# Sequence changes in an antibody Fv against a cyanobacterial UPF0175 family protein

Target, a UPF0175 family protein from Cyanophyceae (possibly one domain of it): MQITIDVPDNVAQRLSAEWGDVSHRLLEILVAEAYRSGIITAPEVCQILQLPSRLETHTFLKRMKVYLNHEGSEQLVNDIQTLLQELKTH

Starting antibody Fv: VH: QVQLQQPGAELVKPGTSMKLSCKASGYTFTDHYMHWVKQRPGQGLEWIGMINPEIGNTKYNENFKSKATLTVDKSSSTAYMQFSSLTSEDSAVYYCVREDYEDGDVDGYFAYWGQGTTLTVSS VL: DIVLTQSPASLAVSLGQRATISCRASESLDWDGVLLLHWYQQKPGQPPKLLIFRASNLQSGIPVRFSGSGSRTDFTLTINPVEADDVATYYCHQYFKNPSTFGSGTKLEIK

Here is the predicted structure of the unmutated complex.
């Protein structure tokens, strides 16, 4: 299944400049949140993101949990929170 | 000293709703997913669903989505399962179960079980 | 959903002999060499008790006469030697994906 969302142009442009592959980064964020919410299991995270090992899956989940809670630039943090809110509404 | 305390028995009439409790102690309540499991007399184990006690998000077995609602109260370290409308098919033992992990792992298993609540639904 | 098929449904074993209980999964439970299949013992009036996690790891406090083995979809719980205290029903369990599922159980008796 494909999921399509509208992102404000100014946010999309800044995310593209910082991330390059915005679609992949959004998938990573979505999958990490689905794991934290109990929707999917760790083997499912590994399968969805095509991670090479159980160890890489551990590293990913620990990094994404820490990354989502860290202070970055205020604008980048706000952009991430905006995107997460848009994903939750659908 | 991990403990999951459940009432031993509840007797209720069909058509009522009720809330089963599971009081956790001996660990940080929000650090572990909580699961619920049903067992009818003389039968096997059925997974009902789970809740992340930190954020309140849930996942249900499809067979129980219309029957059960899982919630938590962080301030009392208590998990709850509420039934929507009880029938005789709901008579069973209900366990709460803490998901446990090896150090640093993200794939868990069911190491700590409550003693179970025997629910009897009879007219 | 991952179906766990246990066999036999019941068995009777003489004290001091070996008991073997099988669990077959409808999908592989192998995640990067780790087998996400667990075993529980349940005695009447008690909650299930974890015996073996990840197919072969003995839970703390469980006697070494319990052991587990398996690969991808075929798993075995072995009790050797069987003692009177082992009279119970045994369940296999997966949490490789949601919904989490259990086998139908195997009742062990002493003959």
């Amino acid at each position: 299944m494909q999921i399509t969302i509208d992102v404000p142009d100014n946010v999309a442009q800044r995310l593209s400049a910082e991330w390059g592959d915005v679609s992949h980064r959004l998938l990573e964020i979505l999958v990490a949140e689905a794991y934290r919410s109990g929707i999917i299991t760790a083997p499912e995270v590994c399968q969805i993101l095509q991670l090479p090992s159980r160890l890489e899956t551990h590293t990913f989940l620990k990094r994404m949990k820490v990354y989502l809670n860290h202070e970055g630039s205020e604008q980048l943090v706000n952009d991430i929170q905006t995107l997460l809110q848009e994903l939750k509404t659908h | 000293q991990v403990q999951l305390q459940q009432p031993g028995a509840e007797l209720v009439k069909p058509g009522t709703s009720m809330k089963l409790s599971c009081k956790a102690s001996g660990y940080t309540f929000t650090d572990h997913y909580m699961h619920w499991v049903k067992q009818r007399p003389g039968q096997g184990l059925e997974w009902i669903g789970m809740i992340n006690p930190e954020i309140g998000n849930t996942k249900y077995n499809e067979n129980f989505k219309s029957k059960a609602t899982l919630t938590v109260d962080k301030s009392s370290s208590t998990a709850y399962m509420q039934f929507s409308s009880l029938t005789s098919e709901d008579s069973a033992v209900y366990y709460c179960v803490r998901e446990d992990y090896e150090d640093g792992d993200v794939d868990g298993y069911f190491a700590y079980w409550g003693q179970g609540t025997t629910l009897t639904v009879s007219s | 959903d991952i179906v766990l098929t246990q066999s036999p449904a019941s068995l009777a074993v003489s004290l001091g002999q070996r008991a073997t209980i099988s669990c077959r999964a409808s999908e592989s439970l192998d995640w990067d060499g780790v087998l996400l299949l667990h075993w529980y013992q349940q005695k009447p009036g008690q909650p299930p008790k974890l015996l073996i996690f990840r197919a072969s790891n003995l839970q703390s406090g469980i006697p070494v006469r319990f052991s587990g083995s398996g690969s991808r979809t075929d798993f075995t719980l072995t009790i050797n030697p069987v003692e009177a205290d082992d009279v119970a029903t045994y369940y296999c369990h997966q949490y490789f994906k949601n919904p989490s599922t259990f086998g139908s159980g195997t009742k062990l008796e002493i003959k």

The site comprises helical residues Glu33, Tyr35, Arg36, Ser37, Ala42, Pro43, Glu44, Cys46, Arg54, Leu55, Thr57, His58, Leu61, Lys65 and Asn69, with loop residues Gly38, Ile39, Thr41 and Ser53. Antibody residues are marked HC (heavy chain) or LC (light chain) and numbered sequentially along each chain; unmarked residues belong to the target.

All structures and outcomes here come from structure prediction, and no binding has been measured. Each design is compared with the incumbent, the best design so far, which is initially the starting Fv.

## Design 1

Problem: What is the effect of HC I55T in CDR-H2 with HC D105F in CDR-H3?

Solution: The pair is predicted to be deleterious. In the incumbent, HC Ile55 rests against Arg36, while HC Asp105 forms a salt bridge with Arg54 and lies against His58. The variant cannot be placed reliably, so its contacts are unknown. Threonine offers less nonpolar surface and phenylalanine cannot pair with a positive charge, so either could be responsible.

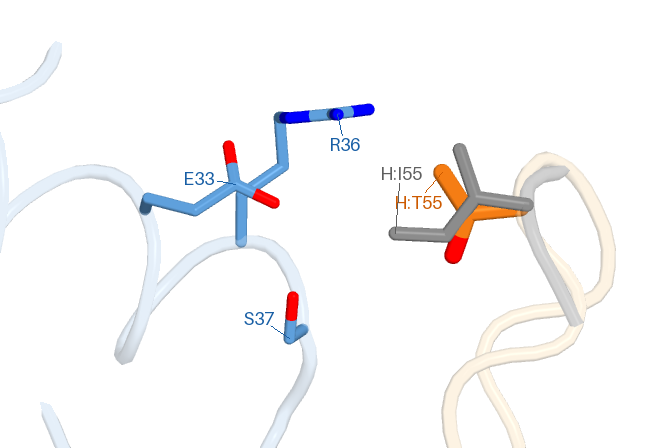
HC I55T near Glu33, Arg36 and Ser37, overlaid on the earlier pose, with the old side chain gray, the new one orange and target residues blue. Each close-up shows one of several predicted models, with close polar atoms joined by dashes; the text goes by what most predictions agree on, which may be fewer bonds.

## Design 2

Problem: How do HC N57L in CDR-H2 and LC W31K in CDR-L1 fare?

Solution: The prediction is deleterious, with no dependable pose. Leucine cannot reproduce the hydrogen bond from HC Asn57 to Ser37. LC Trp31 covers Ala42, Pro43, Cys46, Arg54 and Thr57, and lysine would replace that broad ring with a thin, positive chain near Arg54. Both are plausible costs.

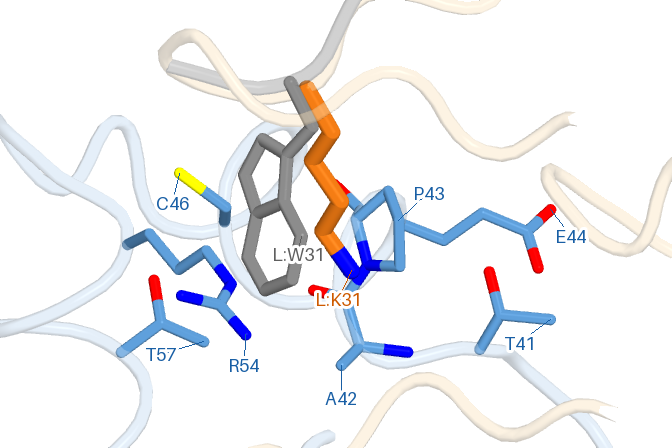
LC W31K overlaid on the earlier pose, near Ala42, Pro43, Cys46, Arg54 and Thr57.

## Design 3

Problem: What follows from LC D32N in CDR-L1 with LC R54E in CDR-L2?

Solution: These changes are predicted to be deleterious. LC Asp32 lies against Ser53 and Arg54 and hydrogen-bonds to the Arg54 backbone, where its charge may help. LC Arg54 sits near the target's own Arg54, so glutamate should in principle relieve repulsion. Any such relief fails to carry the pair, and the uncertain pose leaves the reason open.

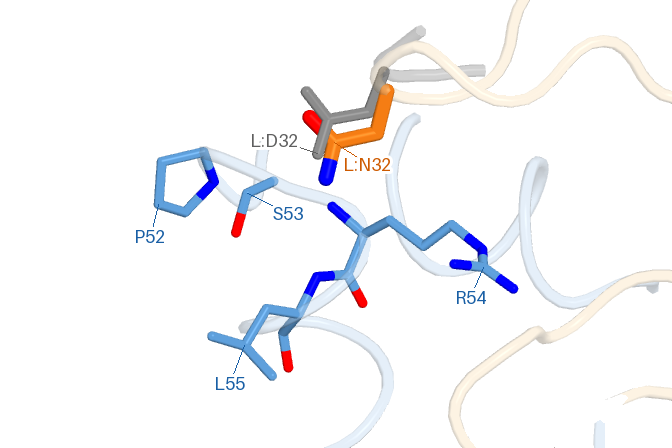
LC D32N overlaid on the earlier pose, beside Pro52, Ser53, Arg54 and Leu55.

## Design 4

Problem: How does the Fv respond to HC Y33F in CDR-H1 and LC N98S in CDR-L3?

Solution: The combination is predicted to be beneficial. HC Tyr33 hydrogen-bonds to the backbone of Tyr35 and Arg36, which phenylalanine only grazes. LC Asn98 bonds to the Gly38 backbone, whereas serine lightly brushes Ile39, Thr41 and Glu44. The contacts do not explain the gain, although buried polar groups must shed water and their bonds do not always repay that cost. Both changes enter the incumbent.

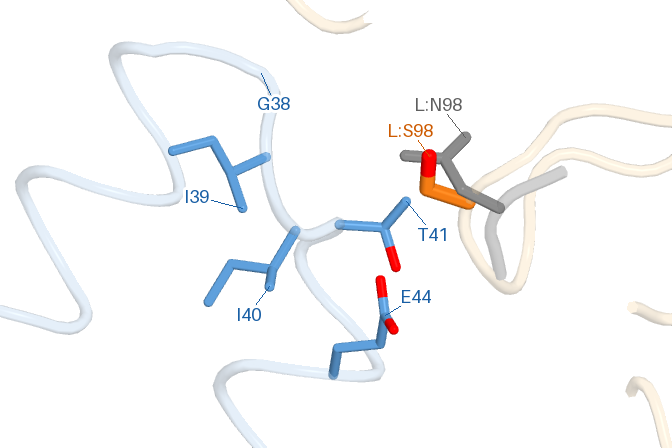
LC N98S beside Gly38, Ile39, Ile40, Thr41 and Glu44.

## Design 5

Problem: What do HC T58A in CDR-H2 and LC S100A in CDR-L3 do?

Solution: A beneficial effect is predicted. HC position 58 only skims Ser37 with either side chain, and LC position 100 makes no lasting target contact. Elsewhere, hydrogen bonds appear from HC Glu54 to Asn69, and from HC Asp105 and the HC Val106 backbone to His58. HC Val106 leaves Ala42, and LC Leu36 leaves Pro43. The alanines may act indirectly by letting the loops resettle, and both are carried forward.

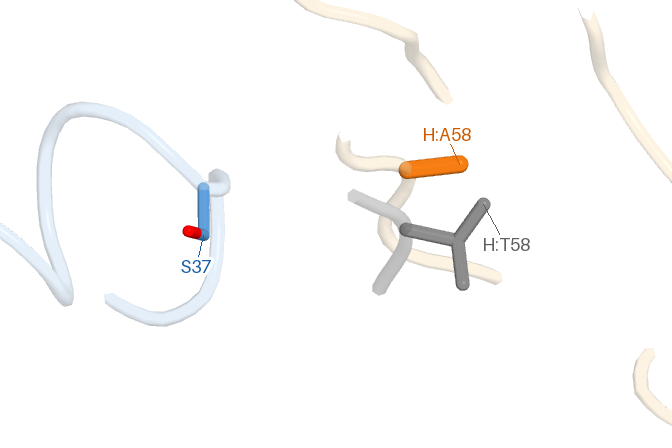
HC T58A next to Ser37.

## Design 6

Problem: What happens with HC F33I in CDR-H1 and LC Y95F in CDR-L3?

Solution: This design is predicted to be strongly deleterious. In the incumbent, HC Phe33 now rests on Tyr35 and LC Tyr95 on Thr41; the variant has no trustworthy pose. Branched isoleucine may be a poor substitute for a flat ring, or the lost tyrosine hydroxyl may matter.

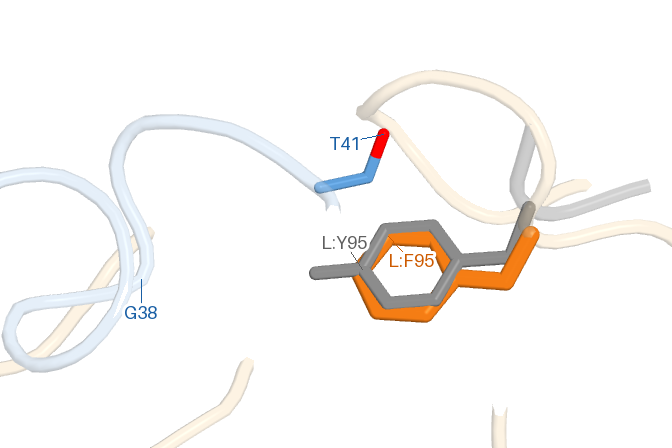
LC Y95F near Gly38 and Thr41.

## Design 7

Problem: What comes of enlarging two side chains, with HC A58F in CDR-H2 and HC V106I in CDR-H3?

Solution: The predicted effect is strongly deleterious. HC Phe58 still only skims Ser37. HC Ile106 adds Ala42 and Thr57 to valine's packing on His58 and Leu61, and keeps its backbone bond to Tyr35. However, His58 loses its hydrogen bonds to that backbone, HC Asp105 and HC Asp107, while gaining one to the HC Gly104 backbone. Extra bulk may be disturbing the polar network around His58.

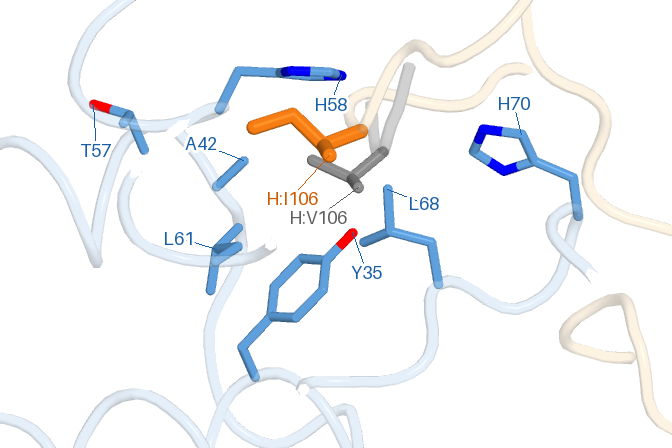
HC V106I among Tyr35, Ala42, Thr57, His58 and Leu61, with the old binder overlaid on the new pose.

## Design 8

Problem: How do HC E54Y in CDR-H2 and LC V34A in CDR-L1 compare with the incumbent?

Solution: Together they are predicted to be neutral, and the incumbent stays. HC Glu54 has a salt bridge with Lys65 and a hydrogen bond to Asn69; tyrosine simply leans on Asn69. LC Ala34 touches Arg54 as valine does. LC Leu36 regains Pro43, while HC Asp107 loses its bond to His58. New packing may offset the polar losses.

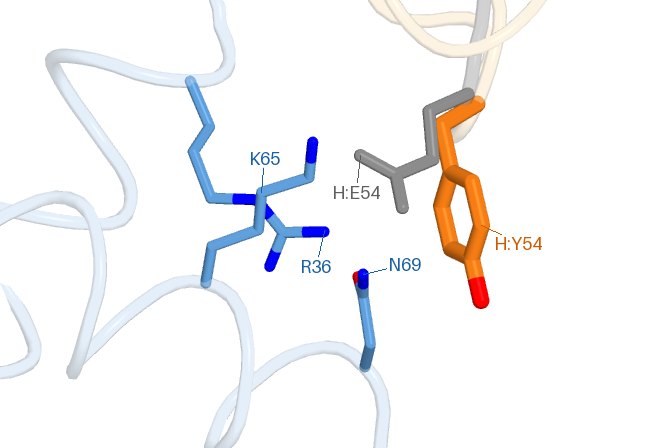
HC E54Y near Arg36, Lys65 and Asn69.

## Design 9

Problem: What is the effect of the reversion HC F33Y in CDR-H1 with HC K59L in CDR-H2?

Solution: The two are predicted to be strongly deleterious. HC Tyr33 recovers its bonds to the Tyr35 and Arg36 backbone, and HC Leu59 contacts Ile39 where lysine contacts Gly38. Despite renewed packing on Ala42 and Pro43, HC Glu54 loses Lys65 and Asn69, and HC Asp105 loses its bond to His58. The hydroxyl may favor a less suitable pose, consistent with Design 4, but leucine could also be responsible.

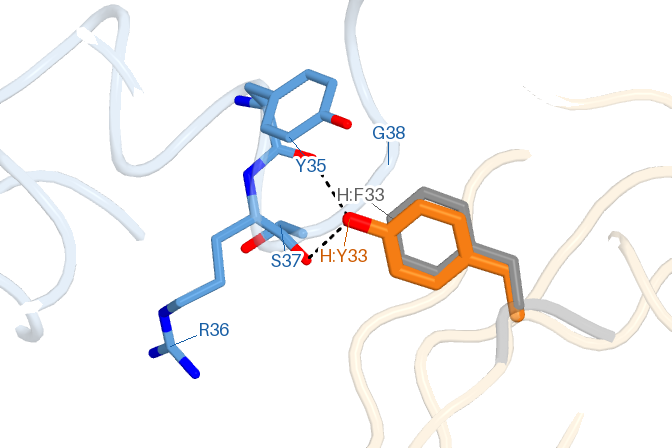
HC F33Y beside Tyr35, Arg36, Ser37 and Gly38, with the old binder overlaid on the new pose.

## Design 10

Problem: How do LC V34Q in CDR-L1 and LC S98Y in CDR-L3 perform?

Solution: The outcome is predicted to be deleterious. Glutamine keeps valine's contact with Arg54, and tyrosine lies along the loop from Gly38 to Thr41, which serine only brushes. HC Glu54 gains a salt bridge with Arg36, but LC Tyr95 leaves Thr41, and His58 loses LC Trp31 and its bond to the HC Val106 backbone. The large ring may displace its neighbors.

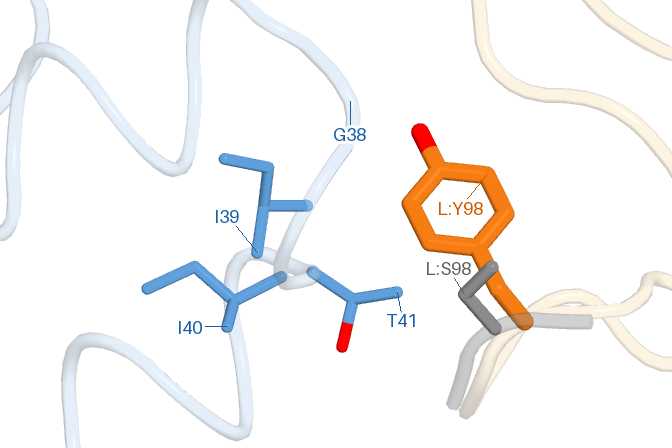
LC S98Y along Gly38, Ile39, Ile40 and Thr41.

## Design 11

Problem: What results from HC V106S in CDR-H3 with LC V34Y in CDR-L1?

Solution: This pair is predicted to be beneficial. HC Ser106 retains the backbone bonds to Tyr35 and His58, trades packing on Leu61 for Tyr35, and adds a side-chain hydrogen bond to His58. LC Tyr34 takes over valine's contact with Arg54, and HC Glu54 gains a salt bridge with Arg36. A small hydroxyl plausibly suits histidine, as an aromatic face suits arginine, though their contributions cannot be separated. Both join the incumbent.

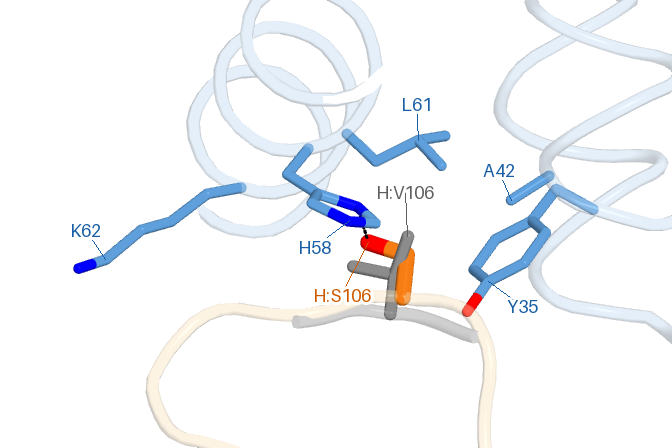
HC V106S among Tyr35, Ala42, His58, Leu61 and Lys62.

## Design 12

Problem: What do HC N52I in CDR-H2 and LC Y95V in CDR-L3 do?

Solution: A strongly deleterious effect is predicted, with no reliable placement. Isoleucine cannot make the hydrogen bond from HC Asn52 to the Arg36 backbone, and valine may be too short to reach Thr41. As in Design 6, replacing LC Tyr95 accompanies a large setback, but again alongside another change.

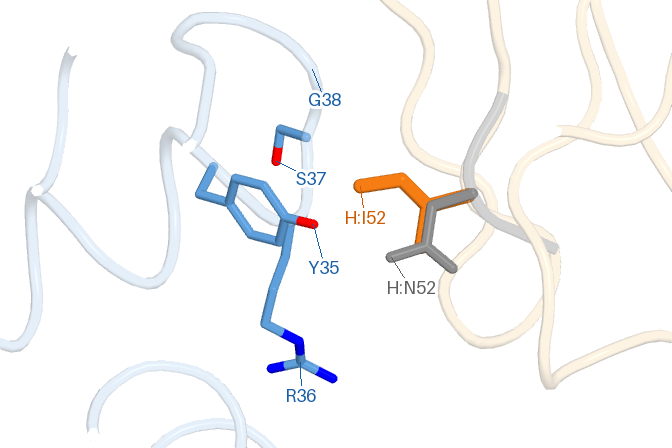
HC N52I overlaid on the earlier pose, near Tyr35, Arg36, Ser37 and Gly38.

## Design 13

Problem: How does CDR-L1 respond to LC D32Q and LC L36P?

Solution: The changes are predicted to be strongly deleterious. LC Gln32 loses aspartate's bond to the Arg54 backbone and only grazes Cys46 and Leu51 through Arg54. Proline gives up leucine's contact with Pro43. The HC Asp107 salt bridge with Arg54 also disappears, as does LC Trp31's contact with His58. Losing the short acid may loosen this region, as suspected in Design 3, and proline may distort the loop.

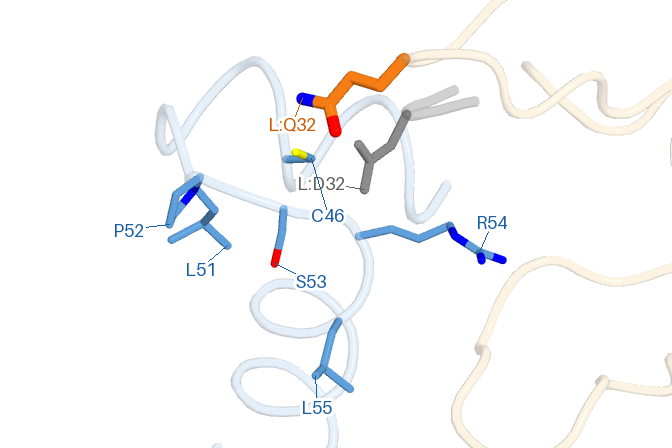
LC D32Q near Cys46, Leu51, Pro52, Ser53 and Arg54.

## Design 14

Problem: What follows from HC M50V in CDR-H2 with HC G104P in CDR-H3?

Solution: The prediction is strongly deleterious. Direct contacts hardly differ: valine still meets Gly38, and proline, like glycine, skims His58. However, HC Asp105 loses its bonds to Arg54 and His58, and HC Glu54 its salt bridge with Arg36. Arg54 engages HC Asp103 and HC Ser106 instead. Proline's restricted backbone may be reshaping CDR-H3, although valine could contribute.

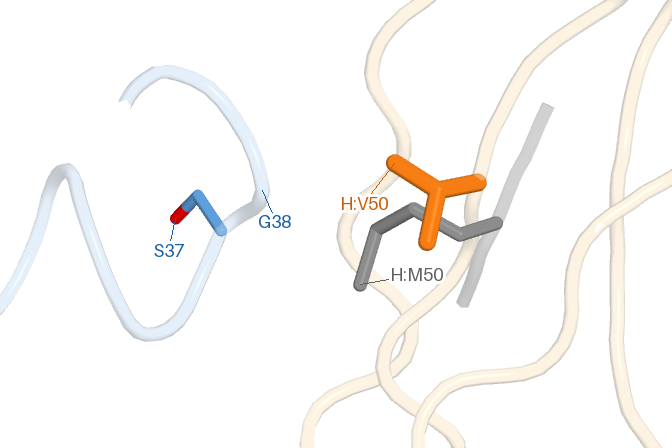
HC M50V next to Ser37 and Gly38.

## Design 15

Problem: How do HC E54N in CDR-H2 and LC Y34L in CDR-L1 fare?

Solution: They are predicted to be deleterious. Shorter, uncharged asparagine loses glutamate's links to Arg36 and Asn69, while leucine still touches Arg54. Contacts appear with Ile39, Tyr67 and Leu68, but HC Asp105 loses its salt bridge with Arg54, and HC Ser106 its packing on Tyr35 and His58. Charge alone is an unlikely explanation, given Design 8. Reach at HC position 54, or the ring at LC position 34, may matter.

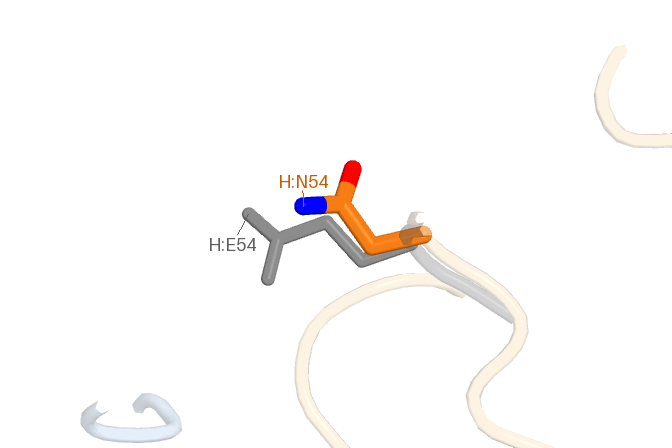
HC E54N, with the old binder overlaid on the new pose and no target residue close enough to draw.

## Design 16

Problem: What is the effect of HC S106K in CDR-H3 with LC K97I in CDR-L3?

Solution: This combination is predicted to be strongly deleterious, and no convincing pose emerges. HC Ser106 nestles against Tyr35 and His58, where a long, positive lysine probably fits poorly. LC Lys97 lies against Glu44, and isoleucine removes a complementary charge. Either change could account for the result.

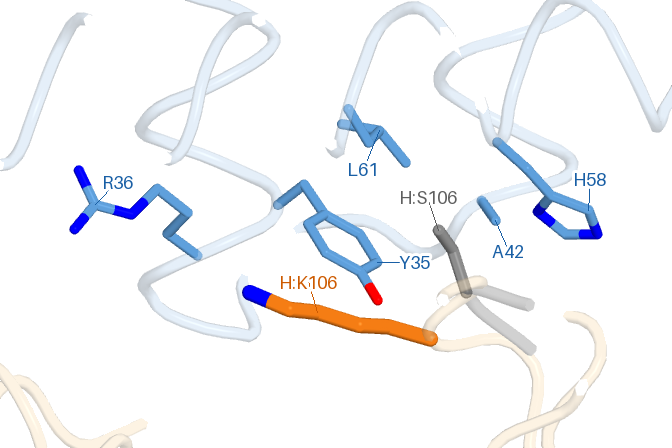
HC S106K overlaid on the earlier pose, near Tyr35, Arg36, Ala42, His58 and Leu61.

## The final design

The best overall is Design 11, which carries HC Y33F, T58A and V106S, and LC V34Y, N98S and S100A. It is predicted to be much better than the starting Fv, with moderate confidence in the modelled interface.

Final sequence: VH: QVQLQQPGAELVKPGTSMKLSCKASGYTFTDHFMHWVKQRPGQGLEWIGMINPEIGNAKYNENFKSKATLTVDKSSSTAYMQFSSLTSEDSAVYYCVREDYEDGDSDGYFAYWGQGTTLTVSS VL: DIVLTQSPASLAVSLGQRATISCRASESLDWDGYLLLHWYQQKPGQPPKLLIFRASNLQSGIPVRFSGSGSRTDFTLTINPVEADDVATYYCHQYFKSPATFGSGTKLEIK

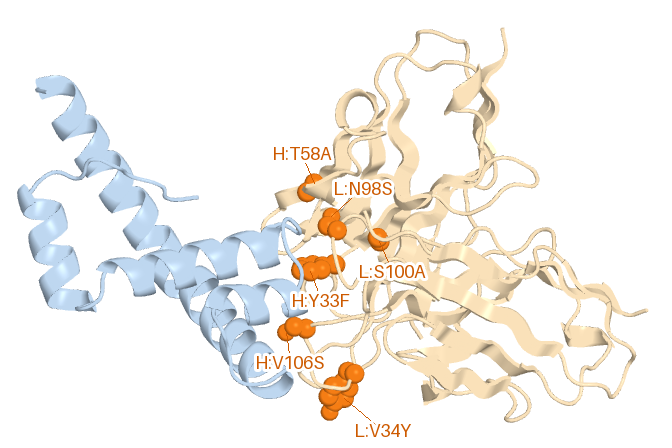
The final complex, with the target pale blue, the binder pale orange and side chains that differ from the start as orange spheres.

## What the target wants

Because every change comes paired with another, preferences at single positions are inferences. Around Arg54 and His58, the predictions favor acidic side chains at HC Asp105, HC Asp107 and LC Asp32, with a small, polar HC Ser106. Aromatic rings complete this region: LC Tyr34 lies on Arg54, and LC Trp31 spans the surface from Ala42 and Pro43 to His58.

Along Tyr35 to Gly38, they favor a ring without a hydroxyl at HC Phe33, hydrogen-bonding amides at HC Asn52 and HC Asn57, and nonpolar packing from HC Met50 and HC Ile55. HC Glu54 reaches Arg36 and Asn69, though tyrosine appears tolerable there. From Thr41 to Glu44, the favored design keeps LC Leu36, LC Tyr95, LC Phe96 and LC Lys97, with small residues at LC positions 98 and 100 and, farther away, HC position 58.

The predictions disfavor bulk at HC position 106 or LC position 98, proline at HC position 104 or LC position 36, and replacing LC Tyr95 or the acids that engage Arg54. Added contacts are a poor guide when they come at the expense of the network around Arg54 and His58.